# Designing an antibody Fv against a monooxygenase-family protein

The surface covered by this binder combines helix and strand: greasy patches broken up by charged side chains and by exposed backbone. It belongs to an antibiotic biosynthesis monooxygenase family protein from unclassified Allomuricauda, and the sequence shown may be one domain of it. The binder is an antibody Fv, numbered sequentially along each chain. All structures here are modelled, and every effect is a computed estimate made from the modelled interface, not a measurement.

Target sequence: MYVVIYKFEVTQGQEPQFKKAWAKLTKAFMEHASSLGSRLHTDKNGDFIAYAQWPDEETFVQSKSRLPKYAMELGPQMEALCISISIIHRLNVTMDFLKRG

Starting Fv, heavy then light chain: VH: DVQLQESGPSLVKPSQTLSLTCSVTGDSLNIARLSWIRKFPGNRLEYMGYVMEFGVKVYNPSLKSRISITRDTSKNQYYLDLNSVTTEDTATYYCANMADDYWGQGTLVTVSA VL: DIVLTQSPATLSVTPGNSVSLSCRASQSVSNNLHWYQQKSHESPRLLIKYASESASGIPSRFSGSGSGTDFTLSINSVETEDFGMYFCQQVYTRFFTFGGGTKLEIK

This is the structural model for those sequences.
């Protein structure tokens, strides 16, 4: 199981619109690109951190190309609300003690 | 490892379009932020533009009317088009992944009649 | 645009001596400032990221300091291989910019 940690620096005042755009994109990845889900967090500086879970690295790498045409604009639309988007970690899960919710 | 290689003409006439290709080989997982940078004969660097993680394009305002950066993910290639060139566009052109500090070796493009 | 002003434009130094290169930003960039080295006939190389973090494989004689608008690259005991151009770059805004560069040359 493969995990990607994103950091989003969102343009001041665009945080509600960003959360909506992030949710739309995340649902599209879950529906069309085999995402195992994601969790969005805020840190103490007001930046957003996302934990994104995938079956494997190849599925993640191919994820944007697997989106249907209507969903191809969701990433750019979310990104337009950001100053920056960075992948800060690419991780393989070695032990998993999370409770299923 | 990632390898970046610029290719295209070394000589372009004024008023024409300068077109370059950046070919990416190796681990394509790290090419999410491919940038075009140029170095002028006086050793000044200019950041020309890049493609963001989800495909948004960011262009140097001074070049915005003349520049186009595109990509073909099936070929792992990125393209720079600079329209209406003048002799002031003579420079060494680089493609780079700035996040991971991978640079092509650069290609000198001379604009002259 | 955020303008980065590097000084001096040229710095002549005898190998073994230490030097400091200055980069000043037209507005605060917090710690979002990188330093690059470019030797003759080579591509640029990242030395320092985020004002003070050494990039992978960079000799310890290179160090960075500062925040906000004033930044310094220090080179302790300059070696002959260190001569070339040094550039600062801000990554605070979506559109990145470079400073004008400092040429480090043998005295």
């Amino acid at each position: 199981m493969y995990v990607v940690i994103y950091k989003f620096e969102v343009t001041q005042g665009q945080e509600p619109q960003f959360k909506k755009a992030w949710a739309k994109l995340t649902k599209a990845f879950m529906e069309h690109a085999s995402s195992l889900g994601s969790r969005l967090h805020t840190d103490k500086n007001g930046d957003f951190i996302a934990y994104a879970q995938w079956p494997d690295e190849e599925t993640f790498v191919q994820s944007k190309s697997r989106l249907p045409k209507y969903a191809m604009e969701l990433g750019p639309q979310m990104e337009a609300l950001c100053i920056s988007i960075s992948i800060i970690h690419r991780l393989n899960v070695t032990m998993d003690f999370l409770k299923r919710g | 490892d990632v390898q970046l290689q610029e290719s295209g003409p070394s000589l372009v006439k004024p008023s024409q379009t300068l077109s370059l290709t950046c070919s990416v080989t190796g681990d394509s997982l790290n090419i999410a932020r491919l940038s075009w940078i140029r170095k002028f004969p006086g050793n000044r660097l200019e950041y020309m533009g890049y493609v963001m993680e989800f495909g948004v394009k960011v262009y140097n305002p001074s070049l915005k009317s003349r520049i186009s950066i595109t990509r073909d993910t099936s070929k792992n290639q990125y393209y720079l088009d600079l329209n209406s060139v003048t002799t002031e566009d003579t420079a060494t052109y680089y493609c780079a992944n700035m996040a991971d500090d991978y640079w092509g070796q650069g290609t000198l493009v001379t604009v002259s009649a | 645009d955020i303008v980065l002003t590097q000084s001096p434009a040229t710095l002549s130094v005898t190998p073994g001596n230490s030097v400091s290169l200055s980069c000043r930003a037209s507005q605060s960039v917090s710690n979002n400032l990188h330093w690059y080295q470019q030797k003759s006939h080579e591509s640029p190389r990242l030395l320092i990221k985020y004002a003070s973090e050494s990039a992978s494989g960079i000799p310890s004689r290179f160090s960075g300091s500062g925040s906000g608008t004033d930044f310094t690259l220090s080179i302790n005991s300059v070696e002959t291989e260190d001569f070339g151009m040094y550039f600062c770059q801000q990554v605070y805004t979506r559109f990145f910019t470079f400073g004008g560069g400092t040429k480090l040359e043998i005295k």

At the start, the heavy chain makes most of the modelled contacts. Its Phe54 sits among target residues Leu25, Lys64, Gly75, Pro76 and Glu79, while Leu29 packs against Glu57 and Val61. From the light chain, the Arg94 side chain hydrogen-bonds to the backbone of target Ala80 and Cys82. Each mutant below is compared with the baseline, the best design so far.

## 1. Light-chain N32R (CDR-L1)

Relative to the baseline, light-chain N32R is predicted to make the interaction with the target much stronger. Asn32 had no steady target contact. Arg32 forms salt bridges with target Glu9 and Asp47, and its side chain hydrogen-bonds to the backbone of Asn45. A positive charge facing two acids is the likely reason. This mutant becomes the baseline.

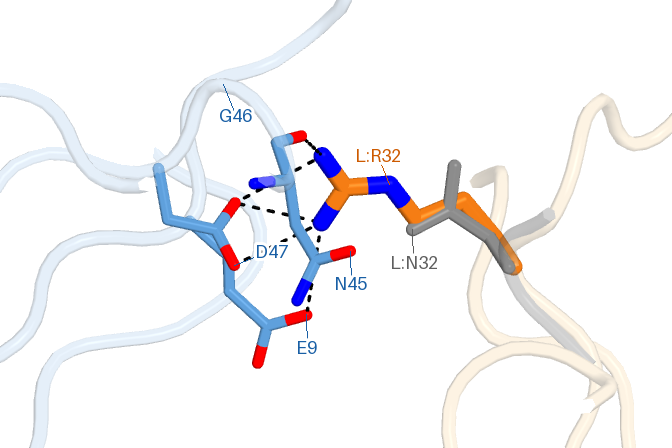
Light-chain N32R near target Glu9, Asn45, Gly46 and Asp47, with the old side chain gray, the new one orange and the target blue; the old binder is laid onto the new pose. The close-ups each come from a single predicted structure, whose polar contacts are dashed; the text follows the consensus of the predictions, so the two can differ.

## 2. Light-chain T93Y (CDR-L3)

Our calculations indicate that light-chain T93Y is neutral toward complex formation with the target. Thr93 only grazes target Ile83, and Tyr93 does no more. The added ring finds no partner, which probably explains the flat result. The baseline stays.

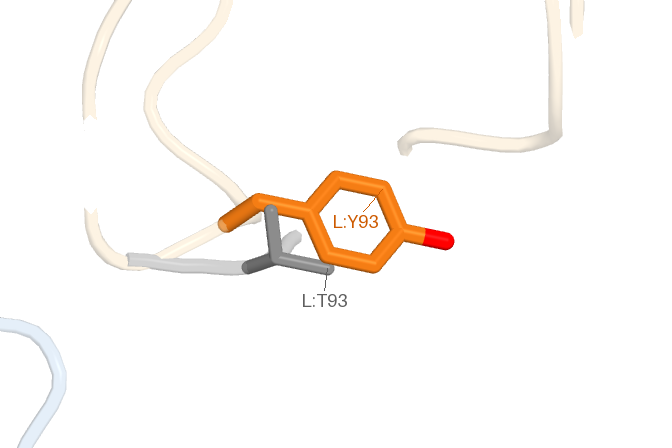
Light-chain T93Y, with no target residue close enough to be drawn.

## 3. Heavy-chain F54Y + light-chain Y92H (CDR-H2, CDR-L3)

With heavy-chain F54Y + light-chain Y92H, the binder likely ranks alongside the baseline. Tyr54 keeps Phe54's packing on target Leu25, Lys64, Gly75, Pro76, Met78 and Glu79, plus the backbone hydrogen bond to Glu79. His92 loses the hydrogen bond and packing that Tyr92 made with Gln12. An aromatic ring at 54 seems to be tolerated with or without a hydroxyl, but the pair was only tested together. The baseline is unchanged.

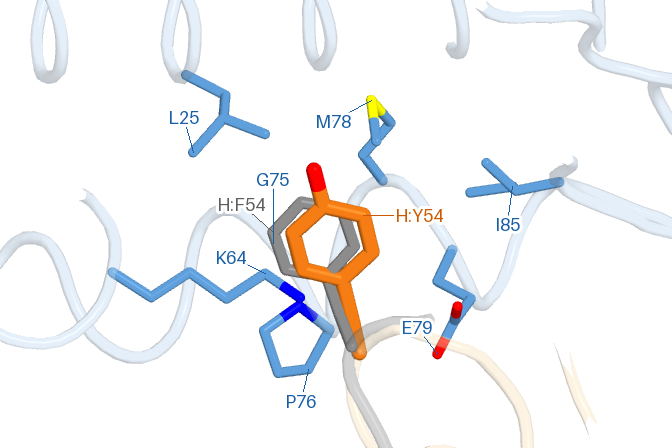
Heavy-chain F54Y among target Leu25, Lys64, Gly75, Pro76, Met78, Glu79 and Ile85.

## 4. Heavy-chain L29F + R33K (CDR-H1)

What happens to binding with heavy-chain L29F + R33K is that it is expected to stay put. Leu29 had a backbone hydrogen bond to target Arg90, which Phe29 merely grazes. Arg33 packed on Ser84, whereas Lys33 has only marginal contact with Ser84, Ile85 and Ser86. The contacts look poorer, yet the prediction does not move, and they don't explain why. The baseline stays.

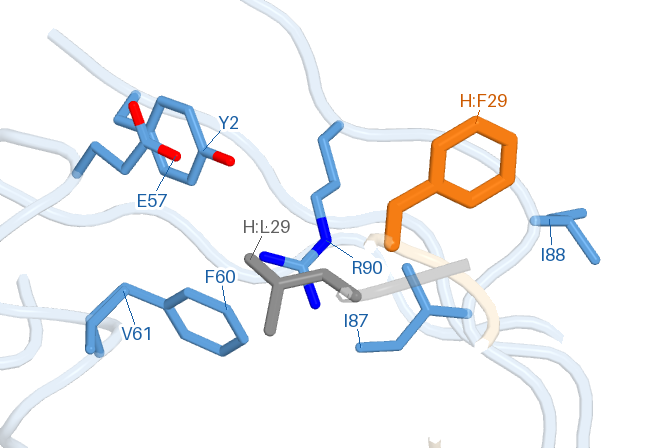
Heavy-chain L29F near target Tyr2, Glu57, Phe60, Val61, Ile87, Ile88 and Arg90.

## 5. Heavy-chain V56K (CDR-H2)

For heavy-chain V56K, the predicted affinity shows a decline from the baseline. Val56 packs on target Pro76 and Glu79. Lys56 keeps the backbone hydrogen bond to Glu79 but leaves Pro76, packing on Glu79 and Ala80 instead. Swapping a greasy side chain for a charged one beside a proline is a plausible cost, and no salt bridge to Glu79 appears in return. The mutant is dropped.

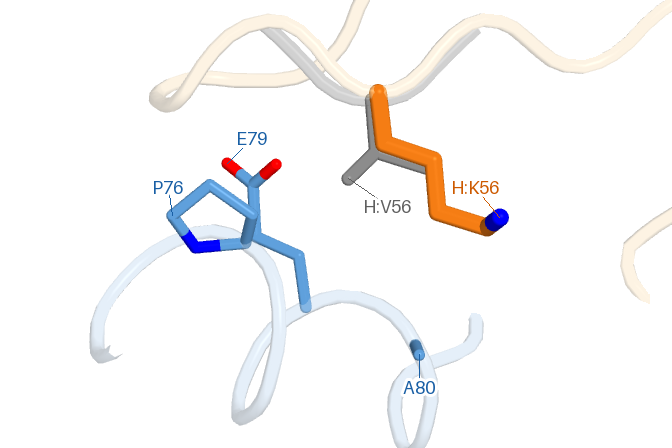
Heavy-chain V56K near target Pro76, Glu79 and Ala80.

## 6. Heavy-chain A99S + light-chain E53F (CDR-H3, CDR-L2)

Relative to the baseline, heavy-chain A99S + light-chain E53F is predicted to make the interaction with the target neither stronger nor weaker. Ser99, like Ala99, just brushes target Ser86. Phe53 gives up Glu53's salt bridge with Lys44 and hydrogen bond to Asn45, and finds nothing steady instead. Those polar contacts may therefore add little. The baseline stays.

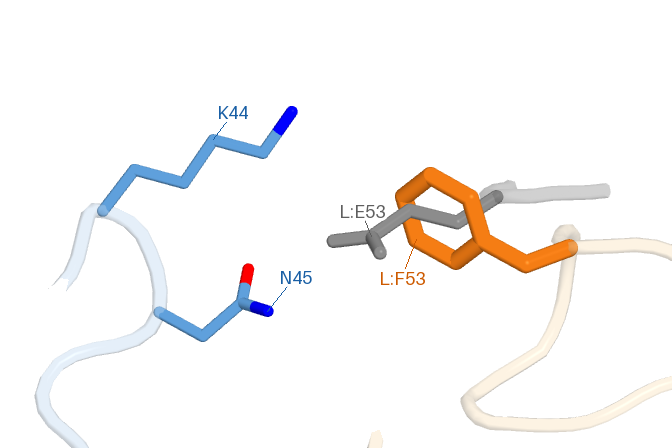
Light-chain E53F near target Lys44 and Asn45.

## 7. Heavy-chain N30H + light-chain R32P (CDR-H1, CDR-L1)

Our calculations indicate that heavy-chain N30H + light-chain R32P strongly disfavors complex formation with the target. His30 loses Asn30's packing on target Arg90. Pro32 loses every contact of Arg32: the salt bridges with Glu9 and Asp47 and the hydrogen bond to the backbone of Asn45. Proline has no charge to offer those acids, a likely contributor, though the two changes are not separated. The baseline is kept.

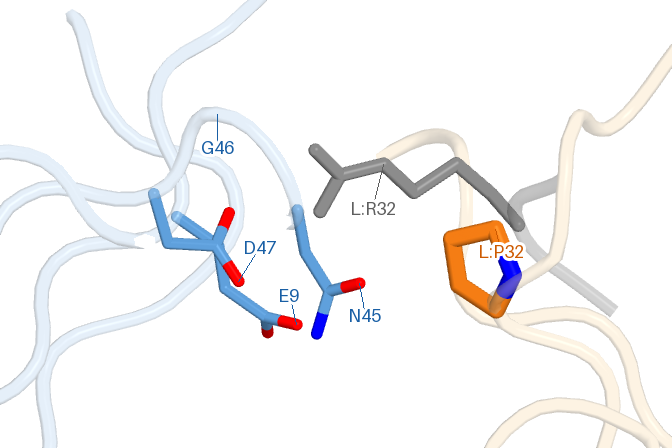
Light-chain R32P near target Glu9, Asn45, Gly46 and Asp47.

## 8. Heavy-chain M52D + light-chain Y92E (CDR-H2, CDR-L3)

With heavy-chain M52D + light-chain Y92E, the binder likely ranks far below the baseline. Met52 packed on target Glu79, Cys82 and Ser84, and Tyr92 on Gln12. The model cannot place this mutant reliably, so there are no new contacts to compare. Asp52 would bring negative charge toward Glu79, which may hurt, but the fault cannot be assigned to either change. The baseline stays.

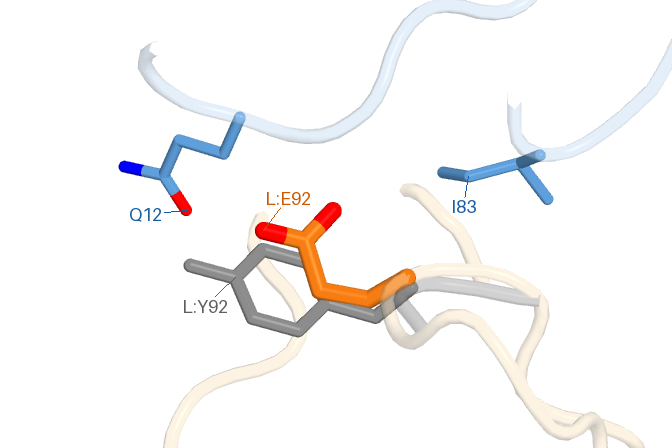
Light-chain Y92E near target Gln12 and Ile83, with the mutant laid onto the earlier design's pose.

## 9. Heavy-chain R33Q + A99Q (CDR-H1, CDR-H3)

What happens to binding with heavy-chain R33Q + A99Q is that it is predicted to go up by a large margin. Gln33 keeps the packing on target Ser84, and its side chain adds a hydrogen bond to the backbone of Ile85. Gln99 packs on Ser86, which Ala99 barely reached. Uncharged polar side chains plausibly suit this exposed strand backbone, though the pair shares the credit. This mutant becomes the baseline.

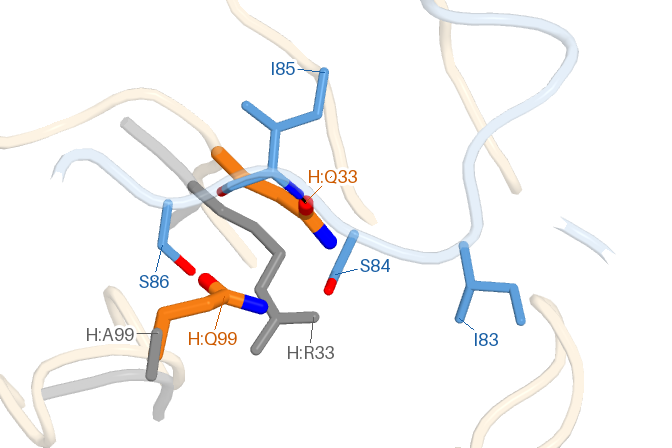
Heavy-chain R33Q and A99Q near target Ile83, Ser84, Ile85 and Ser86.

## 10. Light-chain F96R (CDR-L3)

For light-chain F96R, the predicted affinity shows a decline from the baseline. Phe96 packs on target Ile83. Arg96 trades this for a side-chain hydrogen bond to the backbone of Ile83, while heavy-chain Asp27 loses its salt bridge with Arg90. A greasy ring probably matches isoleucine better than a charged chain does. The mutant is set aside.

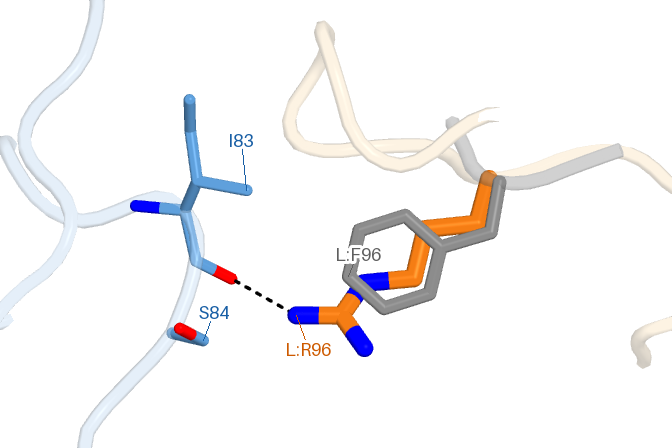
Light-chain F96R near target Ile83 and Ser84.

## 11. Heavy-chain L29Y + D100Q (CDR-H1, CDR-H3)

Relative to the baseline, heavy-chain L29Y + D100Q is predicted to make the interaction with the target neither stronger nor weaker. Tyr29 holds on to target Val61 and Arg90 but loses Leu29's contact with Glu57. The Gln100 side chain gains a hydrogen bond to the backbone of Ile87, where Asp100 made only slight contact. A gain and a loss may cancel. The baseline stays.

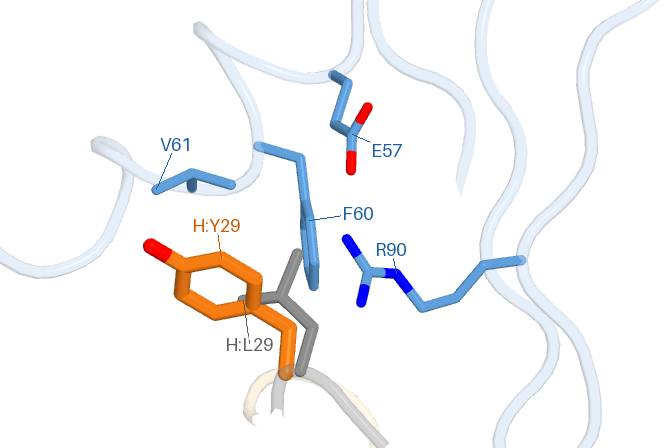
Heavy-chain L29Y near target Glu57, Phe60, Val61 and Arg90.

## 12. Heavy-chain A32L + M52F (CDR-H1, CDR-H2)

Our calculations indicate that heavy-chain A32L + M52F favors complex formation with the target. Ala32 packed on target Ile85 and Ile87; Leu32 covers those and also Tyr6 and Ser86. Phe52 packs on the same residues as Met52: Glu79, Cys82, Ser84 and Ile85. More greasy surface against the strands is a reasonable explanation, but the pair can't be split. This mutant becomes the baseline.

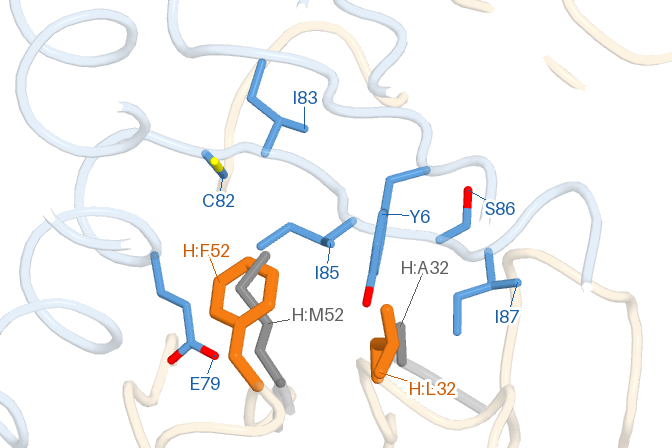
Heavy-chain M52F and A32L near target Tyr6, Glu79, Cys82, Ile83, Ile85, Ser86 and Ile87.

## 13. Heavy-chain G55E + light-chain N31Q (CDR-H2, CDR-L1)

With heavy-chain G55E + light-chain N31Q, the binder likely ranks alongside the baseline. Glu55 loses Gly55's backbone hydrogen bond to target Glu79. Gln31 preserves Asn31's hydrogen bond to Asn45, as expected from the shared amide group. The contacts do not show why the loss at 55 goes unpunished. The baseline stays.

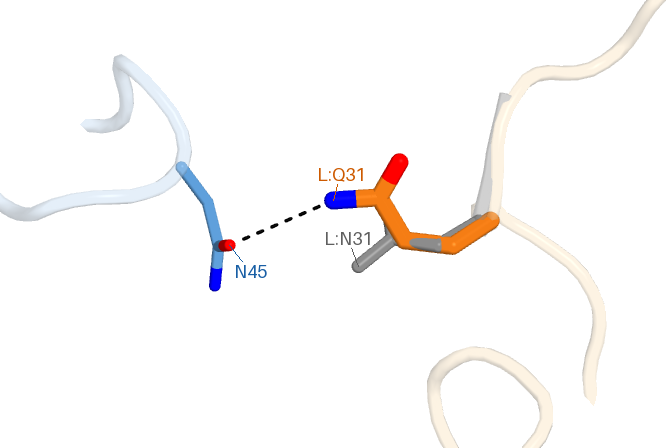
Light-chain N31Q near target Asn45.

## 14. Light-chain T93M (CDR-L3)

What happens to binding with light-chain T93M is that it is expected to stay put. Met93, like Thr93, has only fleeting contact with target Ile83. Extra greasy length seems to gain nothing where the side chain hardly meets the target. The baseline stays.

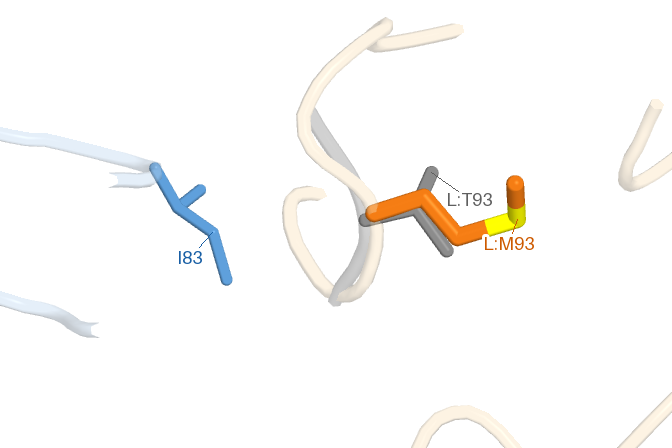
Light-chain T93M near target Ile83.

## 15. Heavy-chain G55R + light-chain Y92W (CDR-H2, CDR-L3)

For heavy-chain G55R + light-chain Y92W, the predicted affinity shows no departure from the baseline. Arg55 loses the backbone hydrogen bond to target Glu79 and forms no salt bridge with it. Trp92 packs on Gln12 as Tyr92 did, one flat aromatic standing in for another. The baseline stays.

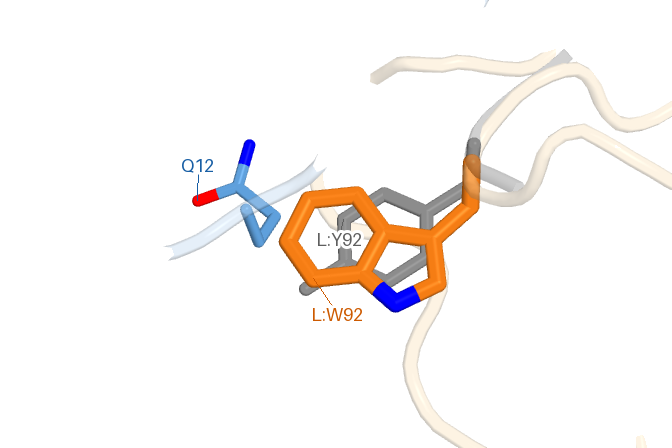
Light-chain Y92W near target Gln12.

## 16. Heavy-chain E53L (CDR-H2)

Relative to the baseline, heavy-chain E53L is predicted to make the interaction with the target neither stronger nor weaker. Leu53 keeps the backbone hydrogen bonds to target Lys64 and Glu79 but cannot form Glu53's salt bridge with Lys64. That salt bridge therefore seems to contribute little. The baseline stays.

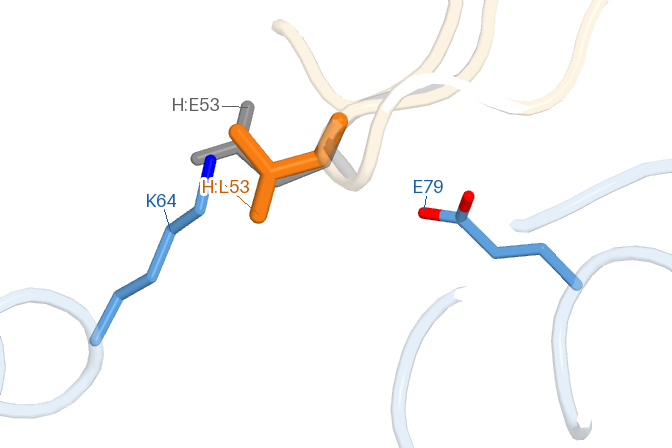
Heavy-chain E53L near target Lys64 and Glu79.

## 17. Heavy-chain F54L + light-chain Y92K (CDR-H2, CDR-L3)

Our calculations indicate that heavy-chain F54L + light-chain Y92K is neutral toward complex formation with the target. Leu54 loses touch with target Leu25 but still packs on Lys64, Gly75, Pro76 and Glu79. Lys92 replaces Tyr92's packing on Gln12 with a hydrogen bond. Leucine is still greasy, which may be enough at 54. The baseline stays.

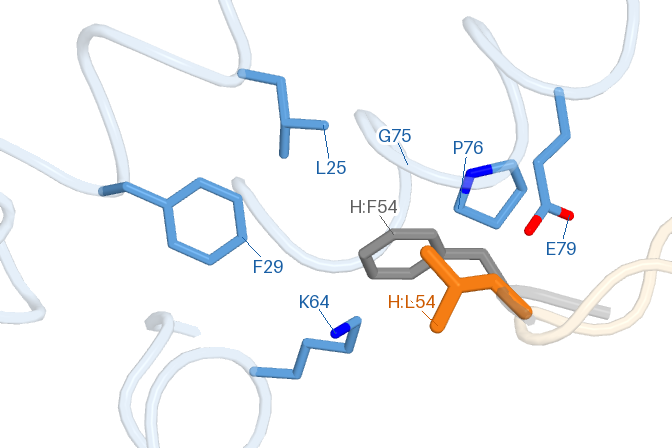
Heavy-chain F54L near target Leu25, Phe29, Lys64, Gly75, Pro76 and Glu79.

## What this target wants from a binder

The best design overall is the mutant from trial 12, which carries light-chain N32R and heavy-chain R33Q, A99Q, A32L and M52F. It is predicted to bind far better than the starting Fv.

Final Fv, heavy then light chain: VH: DVQLQESGPSLVKPSQTLSLTCSVTGDSLNILQLSWIRKFPGNRLEYMGYVFEFGVKVYNPSLKSRISITRDTSKNQYYLDLNSVTTEDTATYYCANMQDDYWGQGTLVTVSA VL: DIVLTQSPATLSVTPGNSVSLSCRASQSVSNRLHWYQQKSHESPRLLIKYASESASGIPSRFSGSGSGTDFTLSINSVETEDFGMYFCQQVYTRFFTFGGGTKLEIK

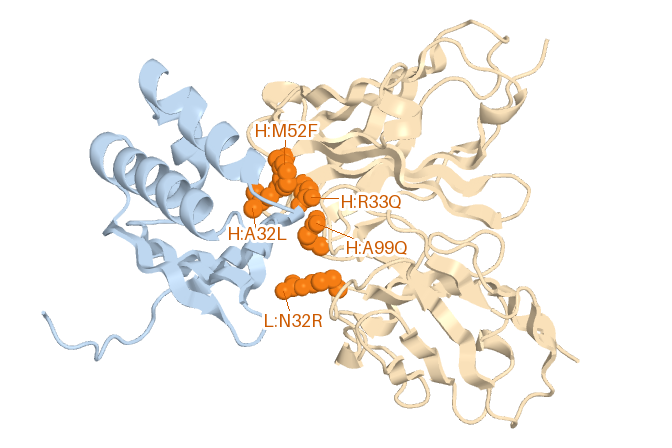
The whole final complex, with the target pale blue, the binder pale orange and the side chains that differ from the start shown as orange spheres.

The predictions favor a positive charge at light-chain 32, facing target Glu9 and Asp47; arginine gained there on its own. Along the target strand from Ile83 to Ile87, they favor glutamine at heavy-chain 33 and 99 and greasy side chains at heavy-chain 32 and 52, though each pair was tested only together. Heavy-chain 56 should stay small and greasy beside Pro76, and light-chain 96 aromatic against Ile83, since a charged replacement alone weakened the prediction at either site.

Other positions look forgiving. Light-chain 93 and heavy-chain 53 accepted single changes without effect. Heavy-chain 54 took tyrosine or leucine, and heavy-chain 29 phenylalanine or tyrosine, but only within pairs. Heavy-chain 55 likewise tolerated either charge.

The predictions advise against losing the arginine at light-chain 32 and against acidic residues at heavy-chain 52 and light-chain 92. These last warnings are softer, because they rest on paired changes.